# Edits to a minibinder against a putative molybdenum carrier

The target was a bacterial putative molybdenum carrier, possibly a single domain of it.

Target sequence: MTKILKIVSGGQMGVDRAALDFAISRGIEHGGWVPKGRKAEDGTIPACYRVTETRTSKYSERTRRNVLDSDGTLIVFDATMSGGTALTYSLAVEREKPVLPINVGETRAEDAAKVICSWIRQNRIRVLNIAGPRESQSPGIYRKCYQVLEKTFNH

Starting binder sequence: MKISEEDKEFKKEFLRAFRKFEKKHPERTEKILKKAEEKGVDPKVLKKFRKGSKKIEAGDLNASEEVFKVIDKDLLKALVESMQEV

All structures and binding effects described here were predicted by computation, not measured.

## E9V

The E9V candidate had much lower predicted affinity than its parent, the starting design. In the parent, E9 on binder helix 1 lay against target K58 and S60 and hydrogen-bonded to both the side chain and the backbone of S60. The candidate could not be placed reliably on the target. Valine has no side-chain hydrogen-bond acceptor and is less suited to a helix than glutamate, and either property may have contributed.

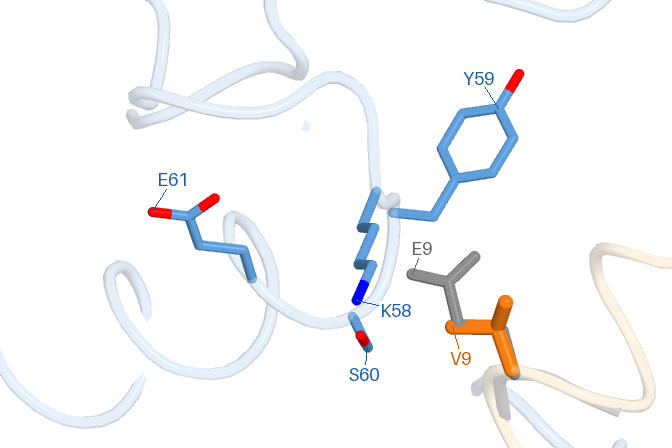
Binder edit E9V, overlaid on the parent's pose, with the old side chain in gray, the new one in orange and target K58, Y59, S60 and E61 in blue. These views use one predicted model apiece and draw its polar contacts as dashes; only those that persist from model to model count as bonds in the text.

## F14A

Replacing binder F14 with alanine was expected to cause a large loss of binding. The phenylalanine, on helix 1, had rested on A86 and S90 of a target helix, and without it no dependable pose emerged. Small residues such as these leave room on a helix surface for a partner's bulky side chain, and a methyl group probably could not fill that space.

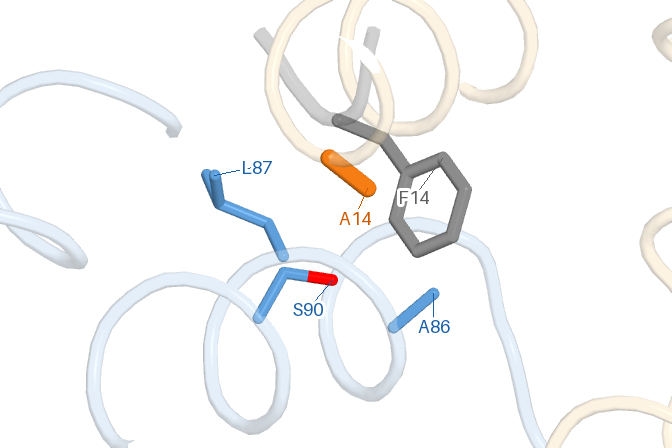
Binder edit F14A beside target A86, L87 and S90.

## E9R

For E9R, the prediction was sharply reduced binding. The glutamate's hydrogen bonds to target S60 had no identifiable replacement, as the modelled complex was uncertain. Arginine donates hydrogen bonds where glutamate accepts them, and it would bring a positive charge close to target K58. Together with E9V, this suggested that a polar side chain was not enough and that the acidic group mattered.

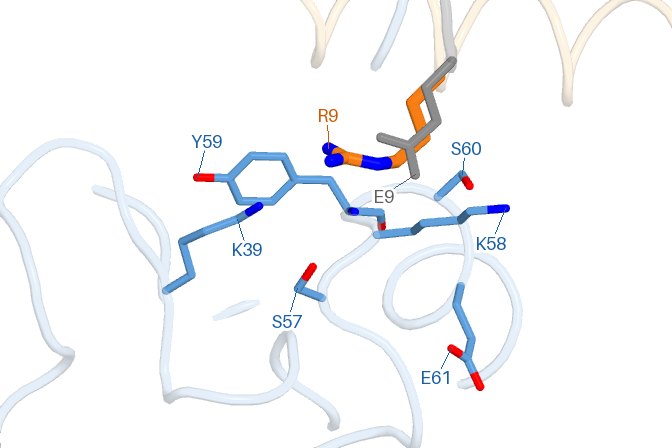
Binder edit E9R, overlaid on the parent's pose, near target residues including K58, Y59, S60 and E61.

## F10H

With F10H, computed affinity roughly matched that of the parent, which was retained. F10, on binder helix 1, sat among target Y59, S60, G83, G84 and L87, where the glycines leave space for a flat ring. Histidine kept all of these neighbors and added a hydrogen bond to target T63. Nearby, binder E6 gained a salt bridge to target R62, while binder D7 gained a salt bridge to R134 and a hydrogen bond to Q137.

The added polar contacts brought no net benefit. One possible reason is that they only offset the cost of removing water from a more polar ring.

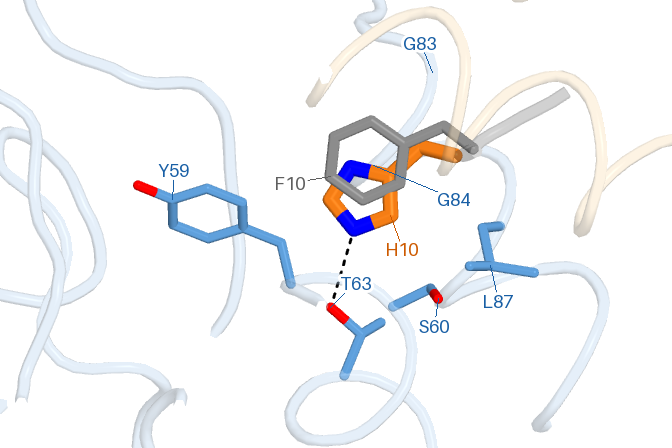
Binder edit F10H among target Y59, S60, T63, G83, G84 and L87.

## F18D

Introducing F18D was predicted to cause a severe loss of binding. F18, on binder helix 1, had no persistent contact with the target, yet the candidate had no well-defined bound position. Lost interface contacts therefore did not explain the result. The phenylalanine may have supported the binder's own fold, a role that a small, charged aspartate would fill poorly.

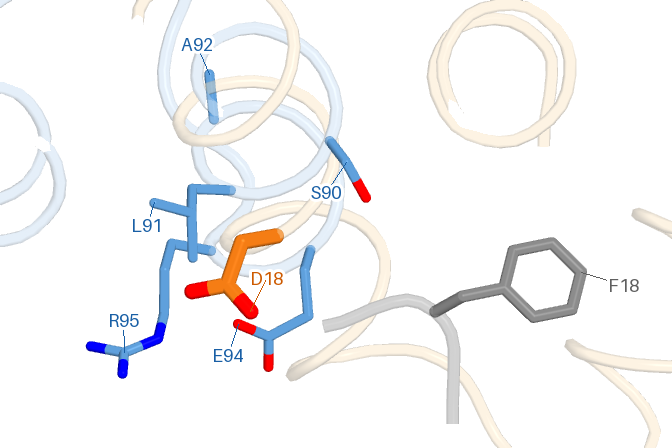
Binder edit F18D, overlaid on the parent's pose, with target S90, L91, A92, E94 and R95.

## K73V

The K73V candidate was computed to bind about as well as the parent and was not carried forward. K73, on binder helix 5, only grazed target M81, whereas valine settled against both T80 and M81 in that loop. Binder K77 also formed a salt bridge with target E106. A small hydrophobic residue was thus accommodated, but the extra contacts apparently added little.

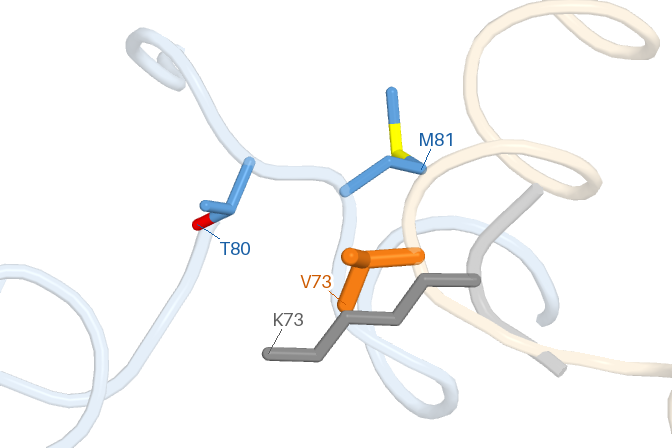
Binder edit K73V next to target T80 and M81.

## E9Y

Predicted affinity fell far below that of the parent with E9Y. The parent's hydrogen bonds from binder E9 to target S60 gave way to a complex that could not be modelled with confidence. Tyrosine can hydrogen-bond through its hydroxyl, but that group is uncharged and sits at the end of a large, rigid ring. It was probably a poor stand-in for a carboxylate against this stretch of target backbone.

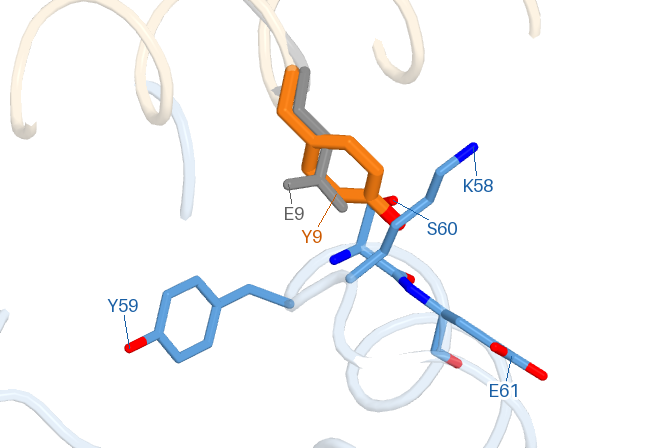
Binder edit E9Y, overlaid on the parent's pose, beside target K58, Y59, S60 and E61.

## F14G

Changing binder F14 to glycine was expected to weaken binding. The edit removed the ring that had covered target A86 and S90, and no reliable pose remained. The decline was less severe than with alanine, a difference the contacts did not account for. Both results were consistent with a need for side-chain bulk at this position.

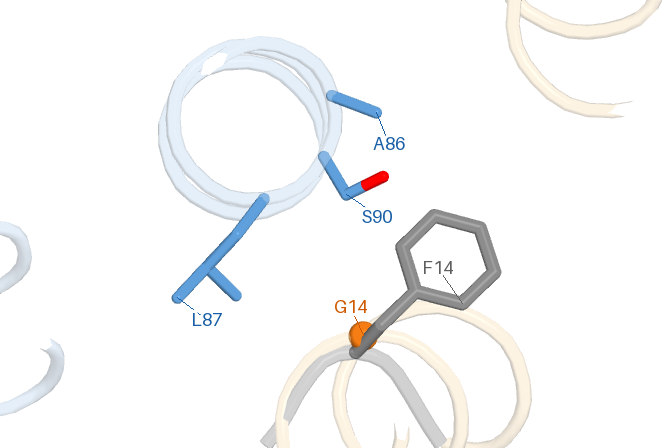
Binder edit F14G beside target A86, L87 and S90.

## F68Y

The prediction for F68Y was enhanced binding, and this candidate became the parent. Position 68 lies on binder helix 4, and neither phenylalanine nor tyrosine made a lasting contact with the target, so the interface offered no direct explanation. The added hydroxyl might have favored the binder's own packing or its interaction with solvent.

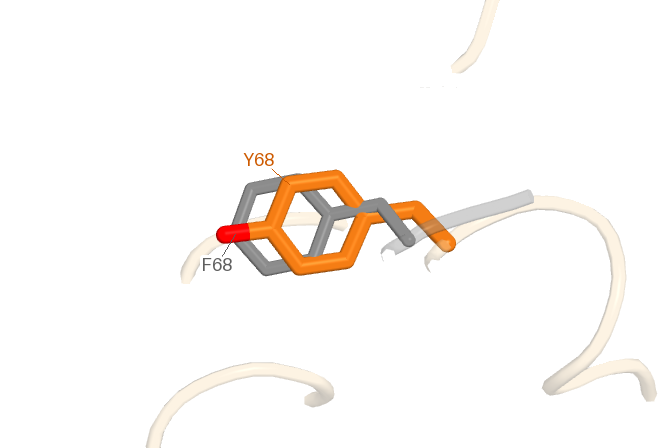
Binder edit F68Y, with no target residue close enough to be drawn.

## E9P

Made on the F68Y parent, E9P greatly decreased computed affinity. Binder E9 had still been hydrogen-bonded to target S60 and in contact with K58, but the proline candidate yielded no trustworthy placement. Like valine, arginine and tyrosine, proline lacks the carboxylate. It also lacks a backbone amide hydrogen and may have distorted helix 1.

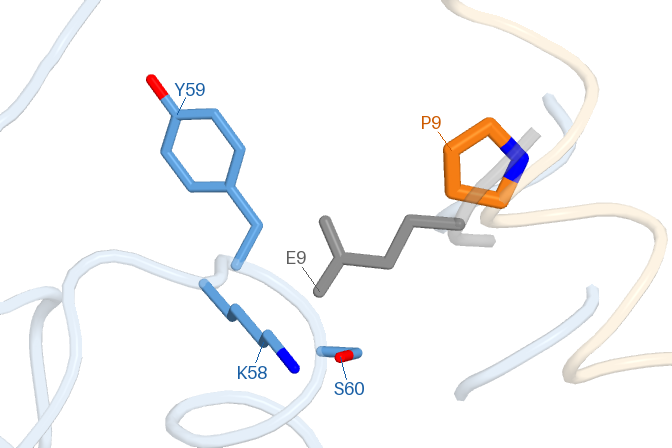
Binder edit E9P beside target K58, Y59 and S60.

## K77M

Exchanging binder K77 for methionine was predicted to leave binding essentially unchanged, and the parent was kept. The lysine, on helix 5, had touched target A79, while methionine instead lay against target F77, T80 and M81. Its flexible, nonpolar side chain suited these neighbors. As with K73V, however, more hydrophobic contact with this target loop did not produce an overall gain.

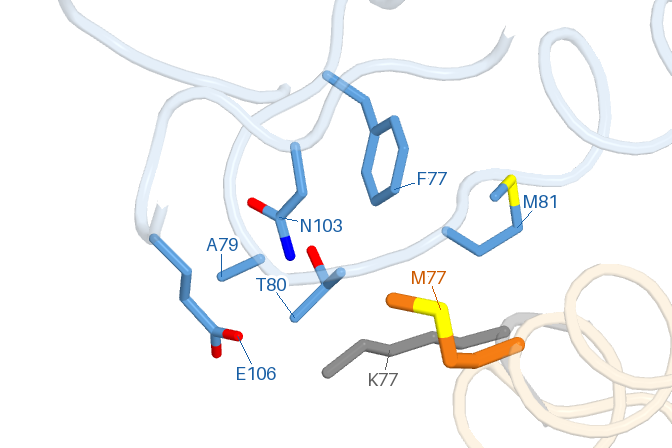
Binder edit K77M near target F77, A79, T80, M81, N103 and E106.

## E13I

E13I was computed to reduce binding drastically. In the parent, E13 on binder helix 1 leaned on target L87, and with isoleucine the binder's position became uncertain. A leucine neighbor might seem to invite a hydrophobic partner, but glutamate can pack through its methylene groups while keeping its charged tip solvated. Isoleucine, which branches next to the backbone, may have matched neither that shape nor that polarity.

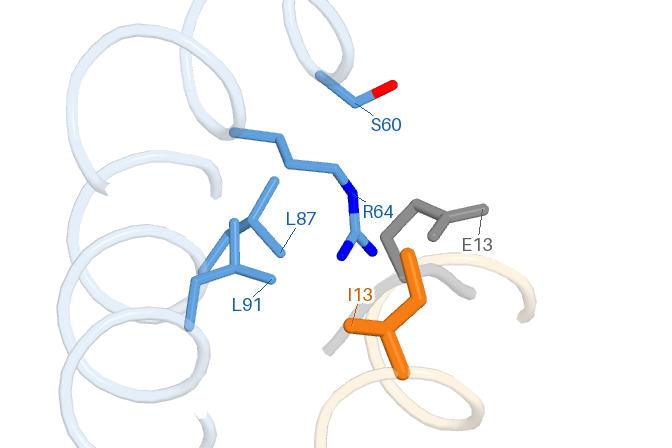
Binder edit E13I with target S60, R64, L87 and L91.

## V80I

The V80I candidate had lower predicted affinity than the parent. V80, on binder helix 5, fitted among target M81, A86 and Y89. Isoleucine retained M81 and Y89 but lost A86, and on helix 1, binder E9 lost its hydrogen bond to the backbone of target S60. The extra carbon may have been too much for a snug site, shifting the binder enough to disturb another part of the interface.

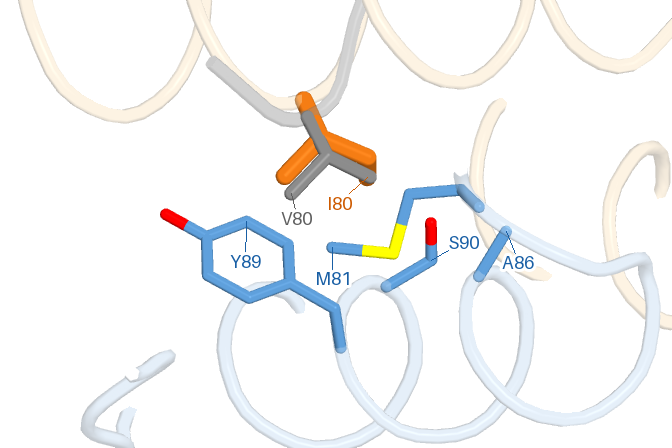
Binder edit V80I among target M81, A86, Y89 and S90.

## E6L

Leucine in place of binder E6 was expected to bring a large loss of binding. E6, early in helix 1, had rested against target Y59 and formed a salt bridge with target R134. The candidate gave no credible pose. Leucine could in principle pack on a tyrosine ring, but it cannot pair with arginine, which pointed to the charge as the more important feature.

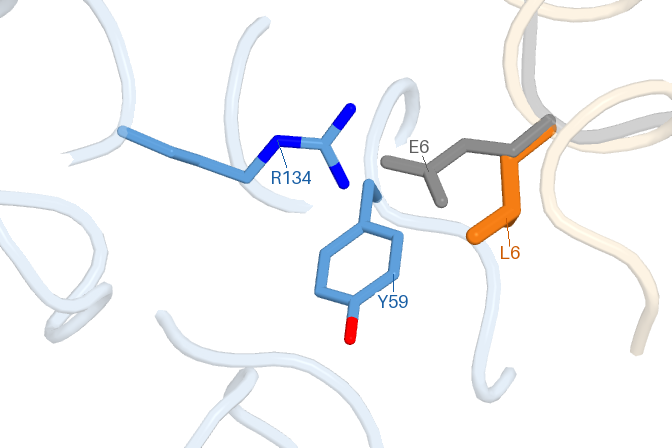
Binder edit E6L beside target Y59 and R134.

## E6W

For E6W, the calculation indicated much weaker binding. The salt bridge from binder E6 to target R134 was again removed, and the bound arrangement was again unresolved. Tryptophan can stack with both tyrosine and arginine, but there was no sign that this compensated. The similar outcomes with an aliphatic and an aromatic side chain supported a preference for an acid here.

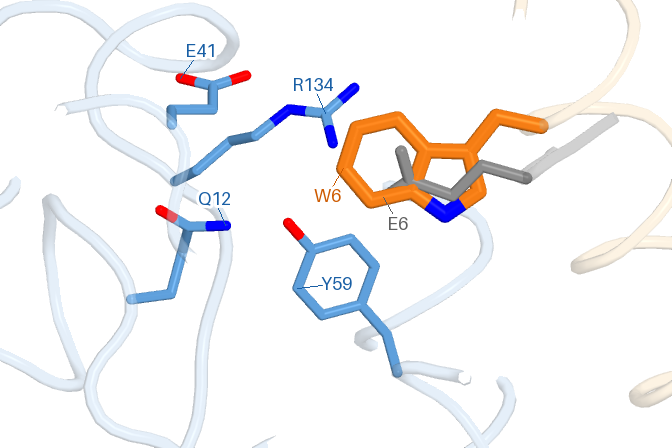
Binder edit E6W with target Q12, E41, Y59 and R134.

## E9D

E9D increased predicted affinity and was carried forward alongside F68Y. Aspartate preserved the hydrogen bonds to the side chain and backbone of target S60 and stayed in contact with K58, although it no longer packed against S60.

Unlike valine, arginine, tyrosine and proline, it retained the carboxylate, which probably explains why it was tolerated. The gain over glutamate was not evident from the contacts. A shorter side chain may have given up less freedom of movement in making the same bonds.

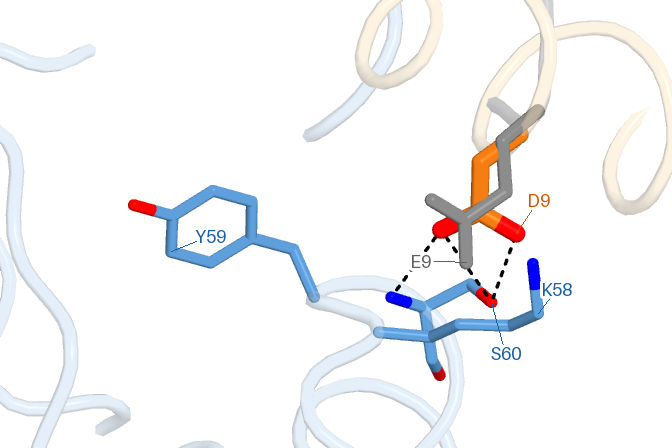
Binder edit E9D beside target K58, Y59 and S60.

## A17V

Adding A17V to the E9D/F68Y parent was predicted to improve binding, and the candidate became the new parent. Alanine, on binder helix 1, had reached only target S90, whereas valine also reached L91 and E94 along the same target helix. Elsewhere, binder D7 gained a salt bridge with target R134, and binder D9 gained a hydrogen bond to the Y59 backbone and contact with S60. Binder K24 lost its hydrogen bond to the backbone of target E94.

Valine probably filled space that alanine had left open, and may have seated helix 1 slightly differently.

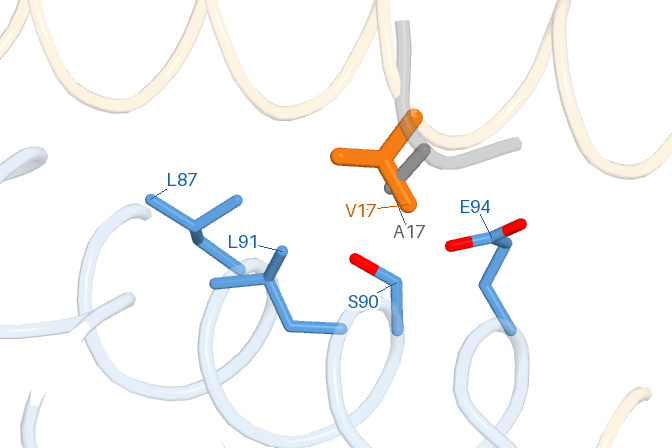
Binder edit A17V against target L87, S90, L91 and E94.

## D7E

D7E had no appreciable effect on predicted binding and was not adopted. D7, on binder helix 1, formed a salt bridge with target R134, while the longer glutamate made no consistent target contact. This bridge therefore appeared dispensable, in contrast to the one from binder E6 to the same arginine.

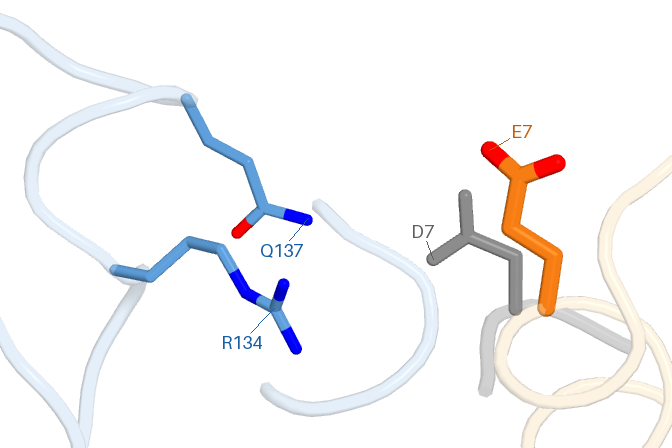
Binder edit D7E near target R134 and Q137.

## The resulting design and the target's preferences

The best design was E9D/A17V/F68Y. Its predicted binding was far better than that of the starting design, and its interface was modelled with confidence.

Final binder sequence: MKISEEDKDFKKEFLRVFRKFEKKHPERTEKILKKAEEKGVDPKVLKKFRKGSKKIEAGDLNASEEVYKVIDKDLLKALVESMQEV

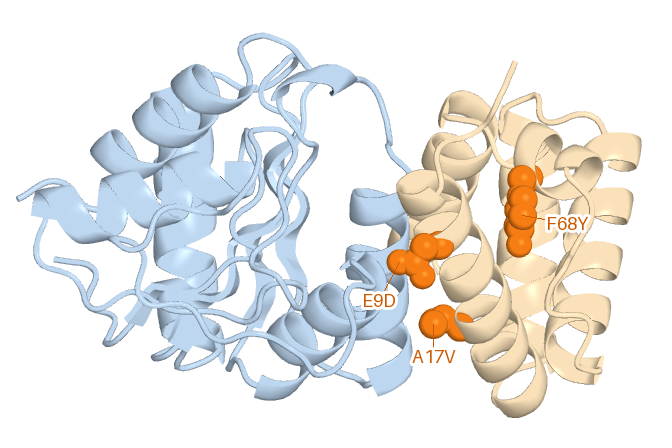
The final complex, with the target in pale blue, the binder in pale orange and the side chains that differ from the start as orange spheres.

The predictions favored an acidic patch early in binder helix 1. Position 6 did best as glutamate, paired with target R134. Position 9 needed a carboxylate, preferably aspartate, for hydrogen bonds to target S60 and the adjoining backbone. Glutamate was also strongly preferred to isoleucine at position 13, whereas either acid served at position 7.

Packing along that helix favored a ring at position 10, phenylalanine or histidine, over target G83 and G84. It also favored phenylalanine at 14 against A86 and S90, and valine at 17 against S90, L91 and E94. On helix 5, valine fitted position 80 better than isoleucine. Binder F21, L76 and M83 added hydrophobic contacts and K24 paired with target E94, but these positions were not varied.

Predicted binding suffered when the acids at 6, 9 or 13 were replaced with nonacidic residues, when F14 was shortened, or when V80 was enlarged. Hydrophobic edits at 73 and 77 offered no advantage. Among binder positions without stable target contacts, the predictions favored tyrosine at 68 and keeping phenylalanine rather than introducing aspartate at 18.